A surface that mixes exposed nonpolar groups with charges of both signs poses an awkward chemical problem: a binder has to cover the oily parts without stripping water from charges it cannot pair. The target here, a DUF4440 domain-containing protein from Gammaproteobacteria, presents such a surface to a helical minibinder of 87 residues.

Target sequence: MEIFKELKELEESLWIETTRFDHTYMNNILDPDFFEFGRSGKIYSRSEVLSHEYQEILAKIPLENFKVHNISHSVKQVTYISEVGKEKLRANRNSIWILKRNKWLLKFHQGTPCF

Starting binder: GARRRAARLKQELEFLFVDMFERLNPLENRFKKNPELMAEIERIREQVRALRARFHAAVANGQTGKYADILEQARRHLAAIEAVEAQ

Computed backbone of the complex, before any changes:
């Protein structure tokens, strides 16, 4: 499978309500040490991300300006611009994906608002 | 200087608006069966939208002198959000 397509689909699943709020799905793709810098400046742990109650995301799909940056064969950085919510808030996004036992796991996610 | 203060206020406002909308969203789900709180959440959201529009207009017109008053109003809306969160 092409790595770009695989990582794009994995990243987009974080923005789709049916996968984002599926506890089993998310538990399977989050690295044990995952954490996130939210676009508001708050830091979220793995358990906080897994425990978020359902809410509409209303994300623009496909993700705008999606790029995969090669750090190593087992570590990829993806970057893109998200547009989410009723107010269509935009943010620069950065995720680190790591390959463990032939499976990509999300290690880190960060959003910074586009003003 | 005045220029640095305006830049700090602008940045603070930009993050504060993001924070307020992110906090309003889960409240809609949490209180979806409470019509009185849902109406209050929508009223606050409309107020925040209007204030953000006022802020964007001030930015576009170079009216940096308005940032402090806009920030004071934004903090009042944040307090209203916090009151709903405490329900």
């Amino acid at each position: 499978m092409e790595i770009f397509k695989e990582l794009k689909e994995l990243e987009e699943s974080l923005w789709i309500e049916t996968t984002r709020f599926d506890h089993t799905y998310m538990n399977n793709i989050l690295d044990p040490d995952f954490f996130e810098f939210g676009r508001s400046g708050k830091i979220y742990s793995r358990s906080e991300v897994l425990s978020h109650e359902y809410q509409e995301i209303l994300a623009k799909i496909p993700l705008e300006n999606f790029k995969v940056h090669n750090i190593s064969h087992s570590v990829k950085q993806v970057t893109y611009i998200s547009e989410v919510g009723k107010e269509k808030l935009r943010a620069n996004r950065n995720s680190i994906w790591i390959l463990k036992r032939n499976k990509w796991l999300l290690k880190f996610h960060q959003g910074t608002p586009c003003f | 200087g005045a220029r640095r203060r305006a830049a700090r206020l602008k940045q603070e406002l930009e993050f504060l608006f993001v924070d307020m909308f992110e906090r309003l969203n889960p409240l809609e789900n949490r209180f979806k069966k409470n019509p009185e709180l849902m109406a209050e959440i929508e009223r606050i959201r409309e107020q925040v939208r209007a204030l953000r529009a006022r802020f964007h207009a001030a930015v576009a017109n170079g009216q940096t002198g308005k940032y402090a008053d806009i920030l004071e109003q934004a903090r009042r809306h944040l307090a209203a959000i916090e009151a709903v969160e405490a329900q």

All structures and binding outcomes described here are computed, not measured. Each candidate makes substitutions in the incumbent, the best binder so far, and is compared with it.

## Candidate 1: I44L and H56Q

What happens when the binder's second helix takes I44L and H56Q?

Result: The pair is predicted to improve binding, and both substitutions carry forward. Neither position holds a steady contact with the target, before or after. Elsewhere, binder Arg30 gains a salt bridge to target Glu53, and binder Arg45 settles against target Lys86. The benefit may be indirect and cannot be assigned to either substitution.

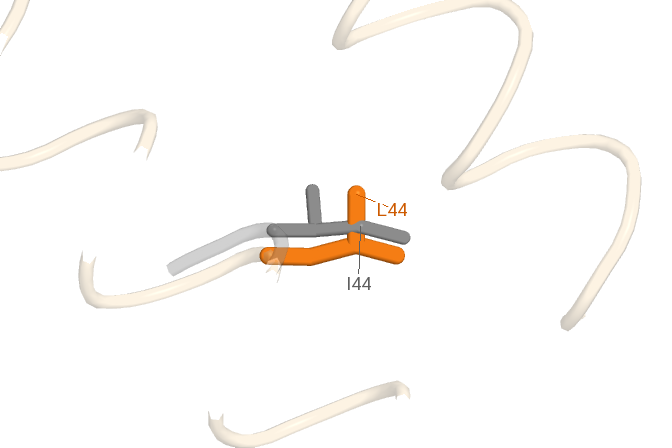
I44L has no target residue near enough to draw; close-ups show the old side chain in gray, the new in orange and target residues in blue. The close-ups each come from a single predicted structure, whose polar contacts are dashed; some don't hold up in repeat predictions, and the text doesn't count them.

## Candidate 2: E28H

How does E28H, in the first helix, affect binding?

Result: It is expected to reduce affinity sharply. Binder Glu28 forms a salt bridge with target Lys86, and with histidine there the binder cannot be placed reliably on the target. A shorter, mostly neutral side chain is probably a poor partner for the lysine.

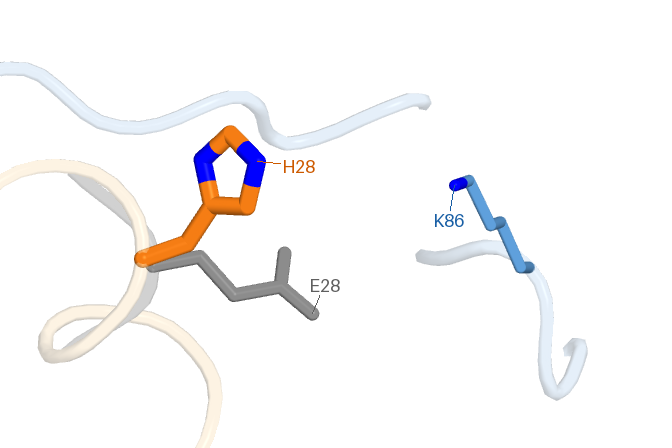
E28H is shown with target Lys86.

## Candidate 3: F21Y and R49I

What follows from F21Y in the first helix together with R49I in the second?

Result: This candidate is expected to be a much weaker binder. In the incumbent, Phe21 lies against target Glu87 and Leu89, while Arg49 touches that glutamate and pairs with its charge. The variant has no dependable bound arrangement. The added hydroxyl, the lost charge or both could be responsible.

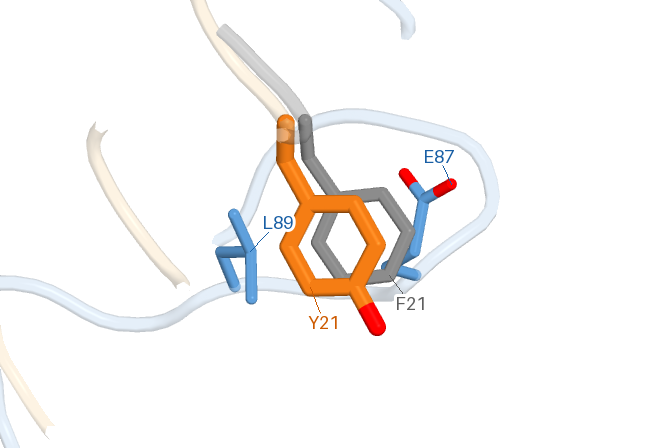
F21Y is shown with target Glu87 and Leu89.

## Candidate 4: F21N and R49V

How do smaller side chains, F21N and R49V, fare at the same positions?

Result: They are predicted to be very harmful, and again no convincing complex emerges. Asparagine lacks the broad ring that meets target Leu89, and valine cannot form a salt bridge with target Glu87. Either loss is a plausible cause.

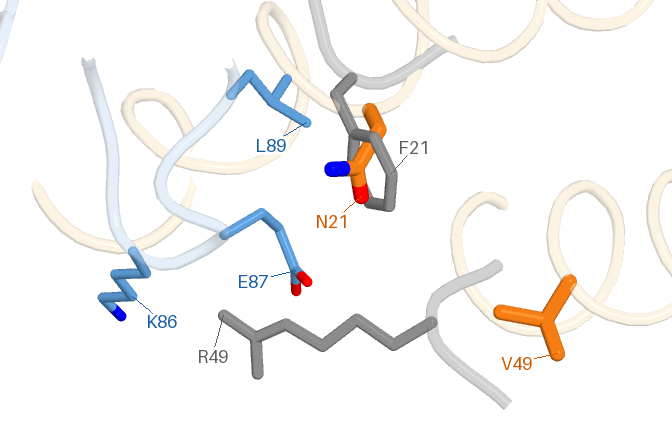
F21N and R49V appear with target Lys86, Glu87 and Leu89.

## Candidate 5: E14L

What does E14L, trading an acid for a hydrocarbon in the first helix, do?

Result: It is predicted to be harmless but no real help, so the incumbent keeps Glu14. Leucine retains the contact with target Phe115 and adds target Cys114. Binder Lys10 and Phe55 also reach that ring, but binder Phe15 leaves it and binder Arg30 loses its salt bridge. Such gains and losses may cancel.

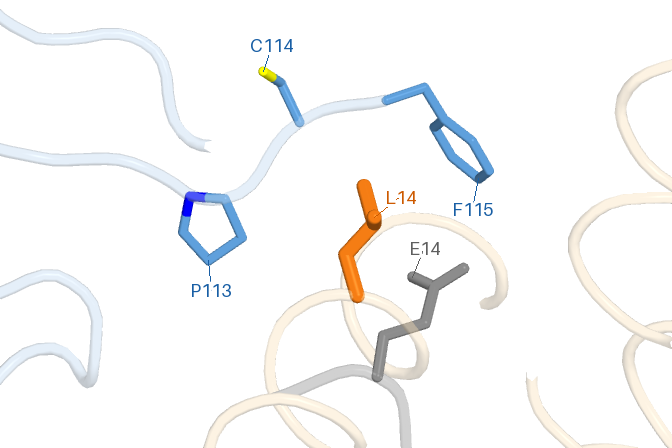
E14L is shown with target Pro113, Cys114 and Phe115.

## Candidate 6: E22D and R52A

What comes of shortening a side chain on each of these helices, with E22D and R52A?

Result: The combination is predicted to impair binding severely. Binder Asp22 keeps the salt bridge to target Arg39 but lacks glutamate's packing against it. Binder Ala52 gives up arginine's glancing contact with target Glu87 and Leu89. Reduced reach may matter at either position.

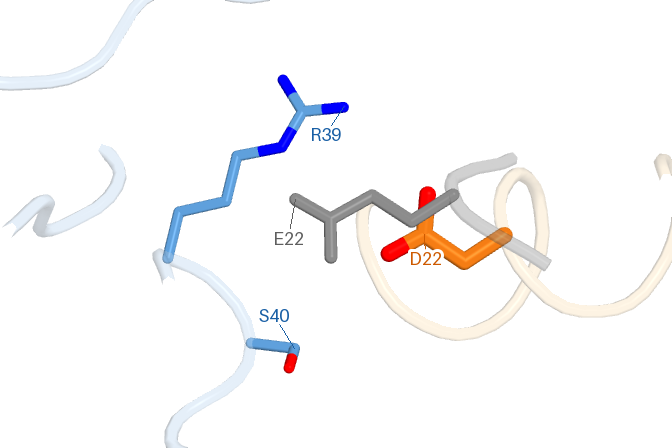
E22D appears with target Arg39 and Ser40.

## Candidate 7: E14F and R45Y

Do two new aromatic rings, E14F and R45Y, help or hurt?

Result: They are expected to reduce affinity greatly. The incumbent's Glu14 rests on target Phe115, and its Arg45, in the second helix, pairs with target Glu87. The variant's placement is too uncertain to read new contacts. Losing the salt bridge is one possible cause, and extra bulk is another.

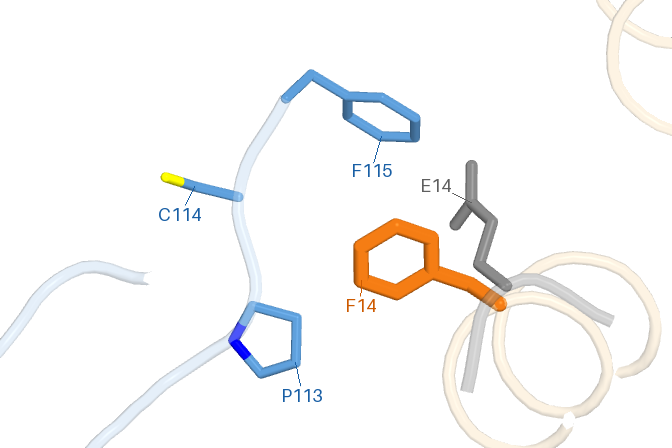
E14F is shown with target Pro113, Cys114 and Phe115.

## Candidate 8: P26S and R52F

How does the binder respond to P26S and R52F?

Result: It is expected to be a stronger binder and becomes the incumbent. Where its Arg52 only grazes target Glu87 and Leu89, Phe52 packs against target Leu89 and Phe115, a plausible match of nonpolar surfaces. Binder Ser26 touches target Gln55 less than proline does, but may relieve strain in the first helix. The pair prevails despite losses that include binder Arg30's salt bridge, and neither substitution can claim sole credit.

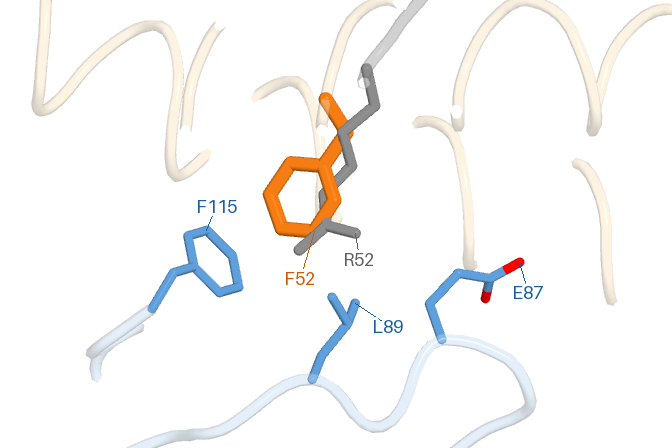
R52F appears with target Glu87, Leu89 and Phe115.

## Candidate 9: N25S and R49I

What is the effect of combining N25S, in the first helix, with R49I?

Result: The pair is predicted to be very harmful. Binder position 25 skims target Gln55 with either side chain. Binder Ile49, however, hardly reaches target Glu87, where arginine supplies both packing and a salt bridge, making that loss the likelier explanation.

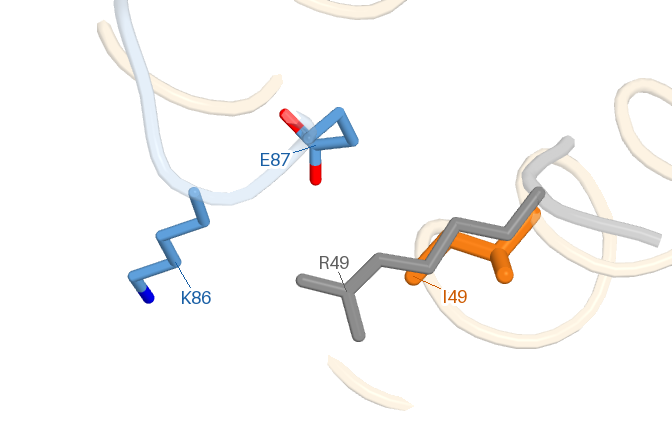
R49I is shown with target Lys86 and Glu87.

## Candidate 10: R49E

What if R49E alone reverses the charge at this position?

Result: The reversal is predicted to impair binding severely. A salt bridge to target Glu87 gives way to two neighboring negative charges. With no other substitution involved, this supports the inference that binder position 49 needs a positive partner for the glutamate.

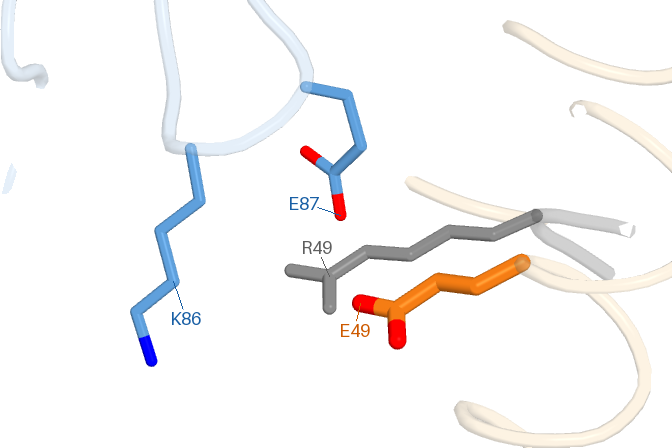
R49E appears with target Lys86 and Glu87.

## Candidate 11: E28K and R49A

Where do E28K and R49A leave the design?

Result: It is expected to be a far weaker binder. Its Lys28 puts a positive charge beside target Lys86, and its Ala49 loses touch with target Glu87, so both salt bridges disappear. Binder Asn29 also loses its hydrogen bond to the backbone of target Tyr54. Disrupted charge pairing probably accounts for much of the decline.

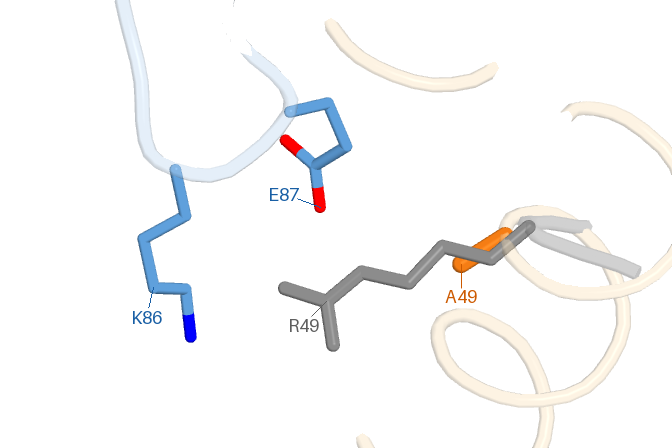
R49A is shown with target Lys86 and Glu87.

## Candidate 12: E14W and N25Q

How does enlarging two first-helix residues, through E14W and N25Q, turn out?

Result: It is expected to reduce affinity markedly. Binder Trp14 meets target Phe115 but drops the contact that glutamate now makes with target Pro113, while binder Val18 and Phe52 both lose target Phe115. Binder Gln25 brushes target Glu56 and Lys86 instead of Gln55. The bulky indole may displace its neighbors, though its effect is not isolated.

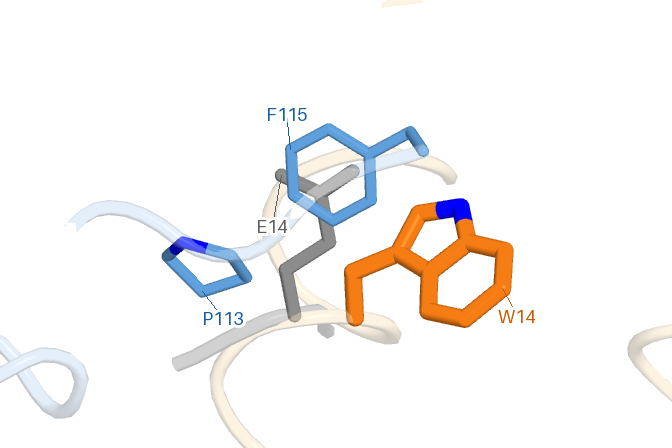
E14W appears with target Pro113 and Phe115.

## Candidate 13: R45K

What happens when R45K exchanges one positive side chain for another?

Result: The exchange is predicted to be very harmful. Binder Arg45 pairs with target Glu87 despite the nearby target Lys86, whereas lysine finds no lasting contact. The salt bridge from binder Glu28 and the packing of binder Arg49 vanish too. Charge alone seems insufficient: arginine's reach and its flat, hydrogen-bonding guanidinium group may organize this cluster.

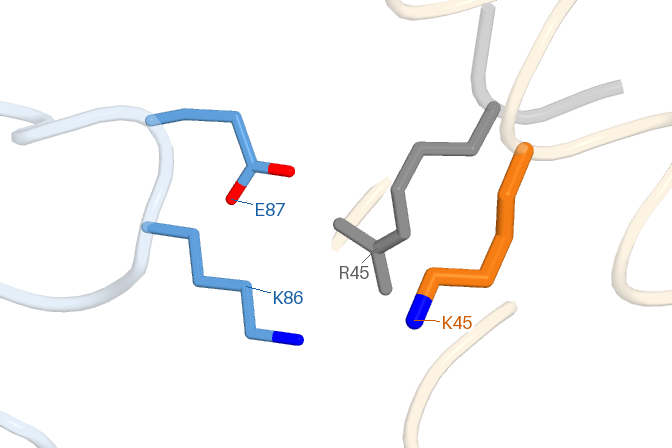
R45K is shown with target Lys86 and Glu87.

## Candidate 14: F15Y and R45Y

What do two tyrosines, F15Y and R45Y, bring?

Result: Together they are predicted to impair binding greatly. In the first helix, binder Tyr15 keeps phenylalanine's contacts with target Arg39, Ser40 and Pro113 and adds Gly41. Binder Tyr45 merely grazes target Glu87, and binder Asn29 loses its hydrogen bond. The missing arginine salt bridge probably outweighs any added packing.

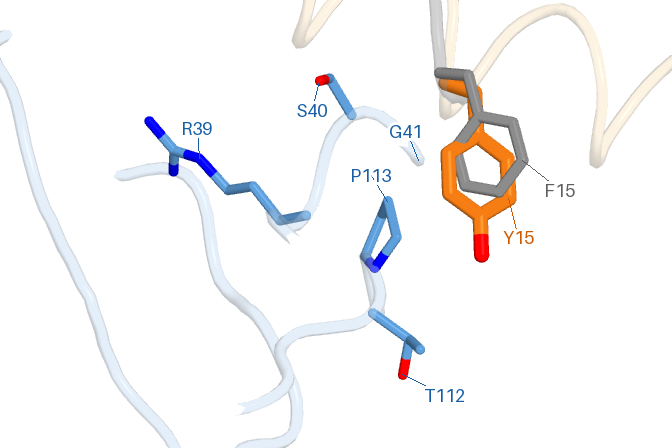
F15Y appears with target Arg39, Ser40, Gly41, Thr112 and Pro113.

## Candidate 15: N25D

How does N25D, turning an amide into an acid, compare with the incumbent?

Result: It is expected to enhance affinity and is carried forward. Binder Asn25 lightly touches target Gln55, while Asp25 sits near the like charge of target Glu87. These contacts do not explain the gain, although attraction to nearby target Lys86 is conceivable.

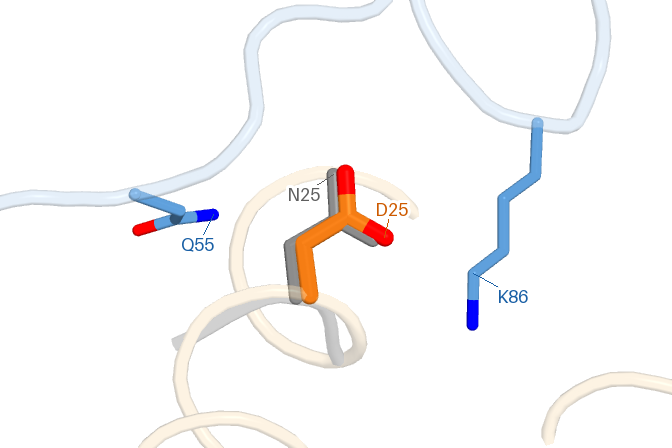
N25D is shown with target Gln55 and Lys86.

## Candidate 16: E14L and D19E

What happens when E14L is joined by D19E, also in the first helix?

Result: The pair is predicted to be harmful. Binder Leu14 adds target Cys114 to its position's contacts with Pro113 and Phe115, while binder Glu19 loses aspartate's faint contact with target Ser40. Other binder residues gather on target Phe115, but binder Val18 leaves it, and binder Phe15 and Val18 leave target Ser40. The new packing may be worth less than what it replaces.

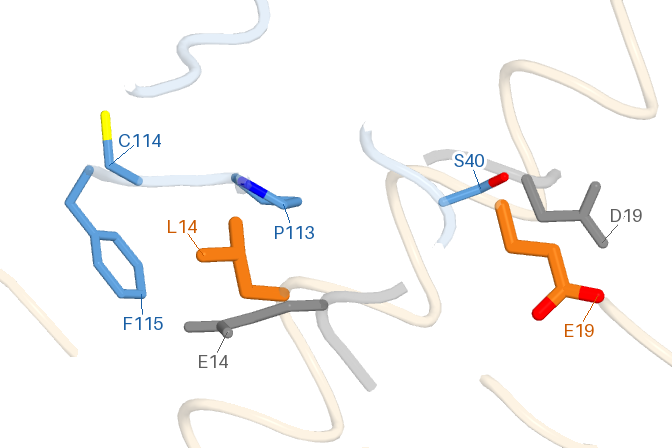
E14L and D19E appear with target Ser40, Pro113, Cys114 and Phe115.

## Candidate 17: F52D and Q56N

How do F52D and Q56N fare in the second helix?

Result: This candidate is expected to be a much weaker binder. Its Asp52 makes none of phenylalanine's contacts with target Leu89 and Phe115, and its Asn56 loses a marginal contact with the latter. A small, charged residue in place of a ring on a nonpolar patch is the likelier culprit.

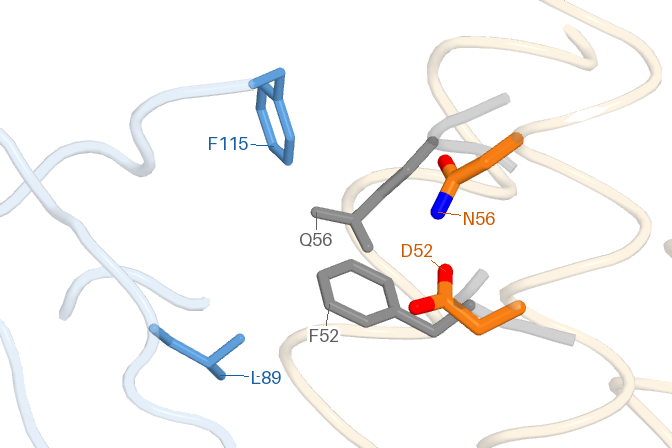
F52D and Q56N are shown with target Leu89 and Phe115.

## Candidate 18: F21G

What does removing a side chain with F21G do?

Result: It is expected to reduce affinity drastically. The binder loses the ring that covers target Glu87 and Leu89, and no trustworthy bound structure remains. This isolates position 21 as important, probably through packing, though glycine may also loosen the helix.

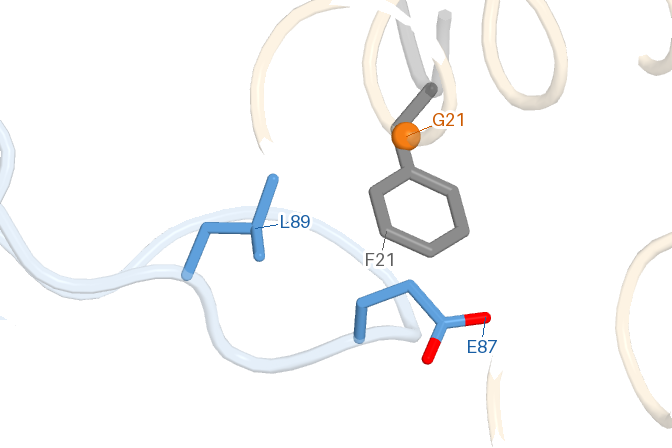
F21G appears with target Glu87 and Leu89.

## What the predictions favor

The best design is candidate 15, which carries N25D, P26S, I44L, R52F and H56Q and is expected to be a far stronger binder than the starting design.

Final binder: GARRRAARLKQELEFLFVDMFERLDSLENRFKKNPELMAEIERLREQVRALFARFQAAVANGQTGKYADILEQARRHLAAIEAVEAQ

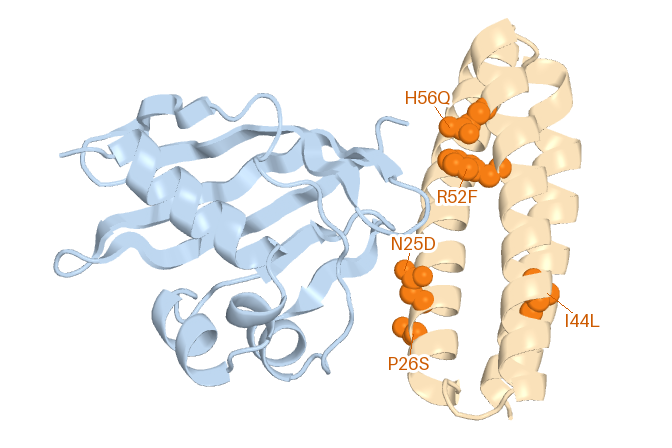
The whole final complex shows the target in pale blue and the binder in pale orange, with side chains that differ from the start as orange spheres.

The predictions favor precise charge pairing at the target loop bearing Lys86 and Glu87: glutamate at binder position 28 for the lysine, and arginines at 45 and 49 for the glutamate. Aspartate is preferred to asparagine at binder position 25, for unclear reasons. Binder Glu22 pairs with target Arg39, and binder Asn29 hydrogen-bonds to the backbone of target Tyr54.

They also favor nonpolar cover beside those charges. Binder Phe21 lies over target Leu89, and binder Phe52 spans target Leu89 and Phe115, though the evidence for position 52 comes from paired substitutions. Binder Phe15 and Val18 cover target Arg39, Ser40 and Pro113. Larger or oilier residues at binder position 14 show no predicted benefit. The changes to avoid are removing or reversing the paired charges, treating lysine as equivalent to arginine at 45, and replacing the rings at 21 and 52 with small or polar residues.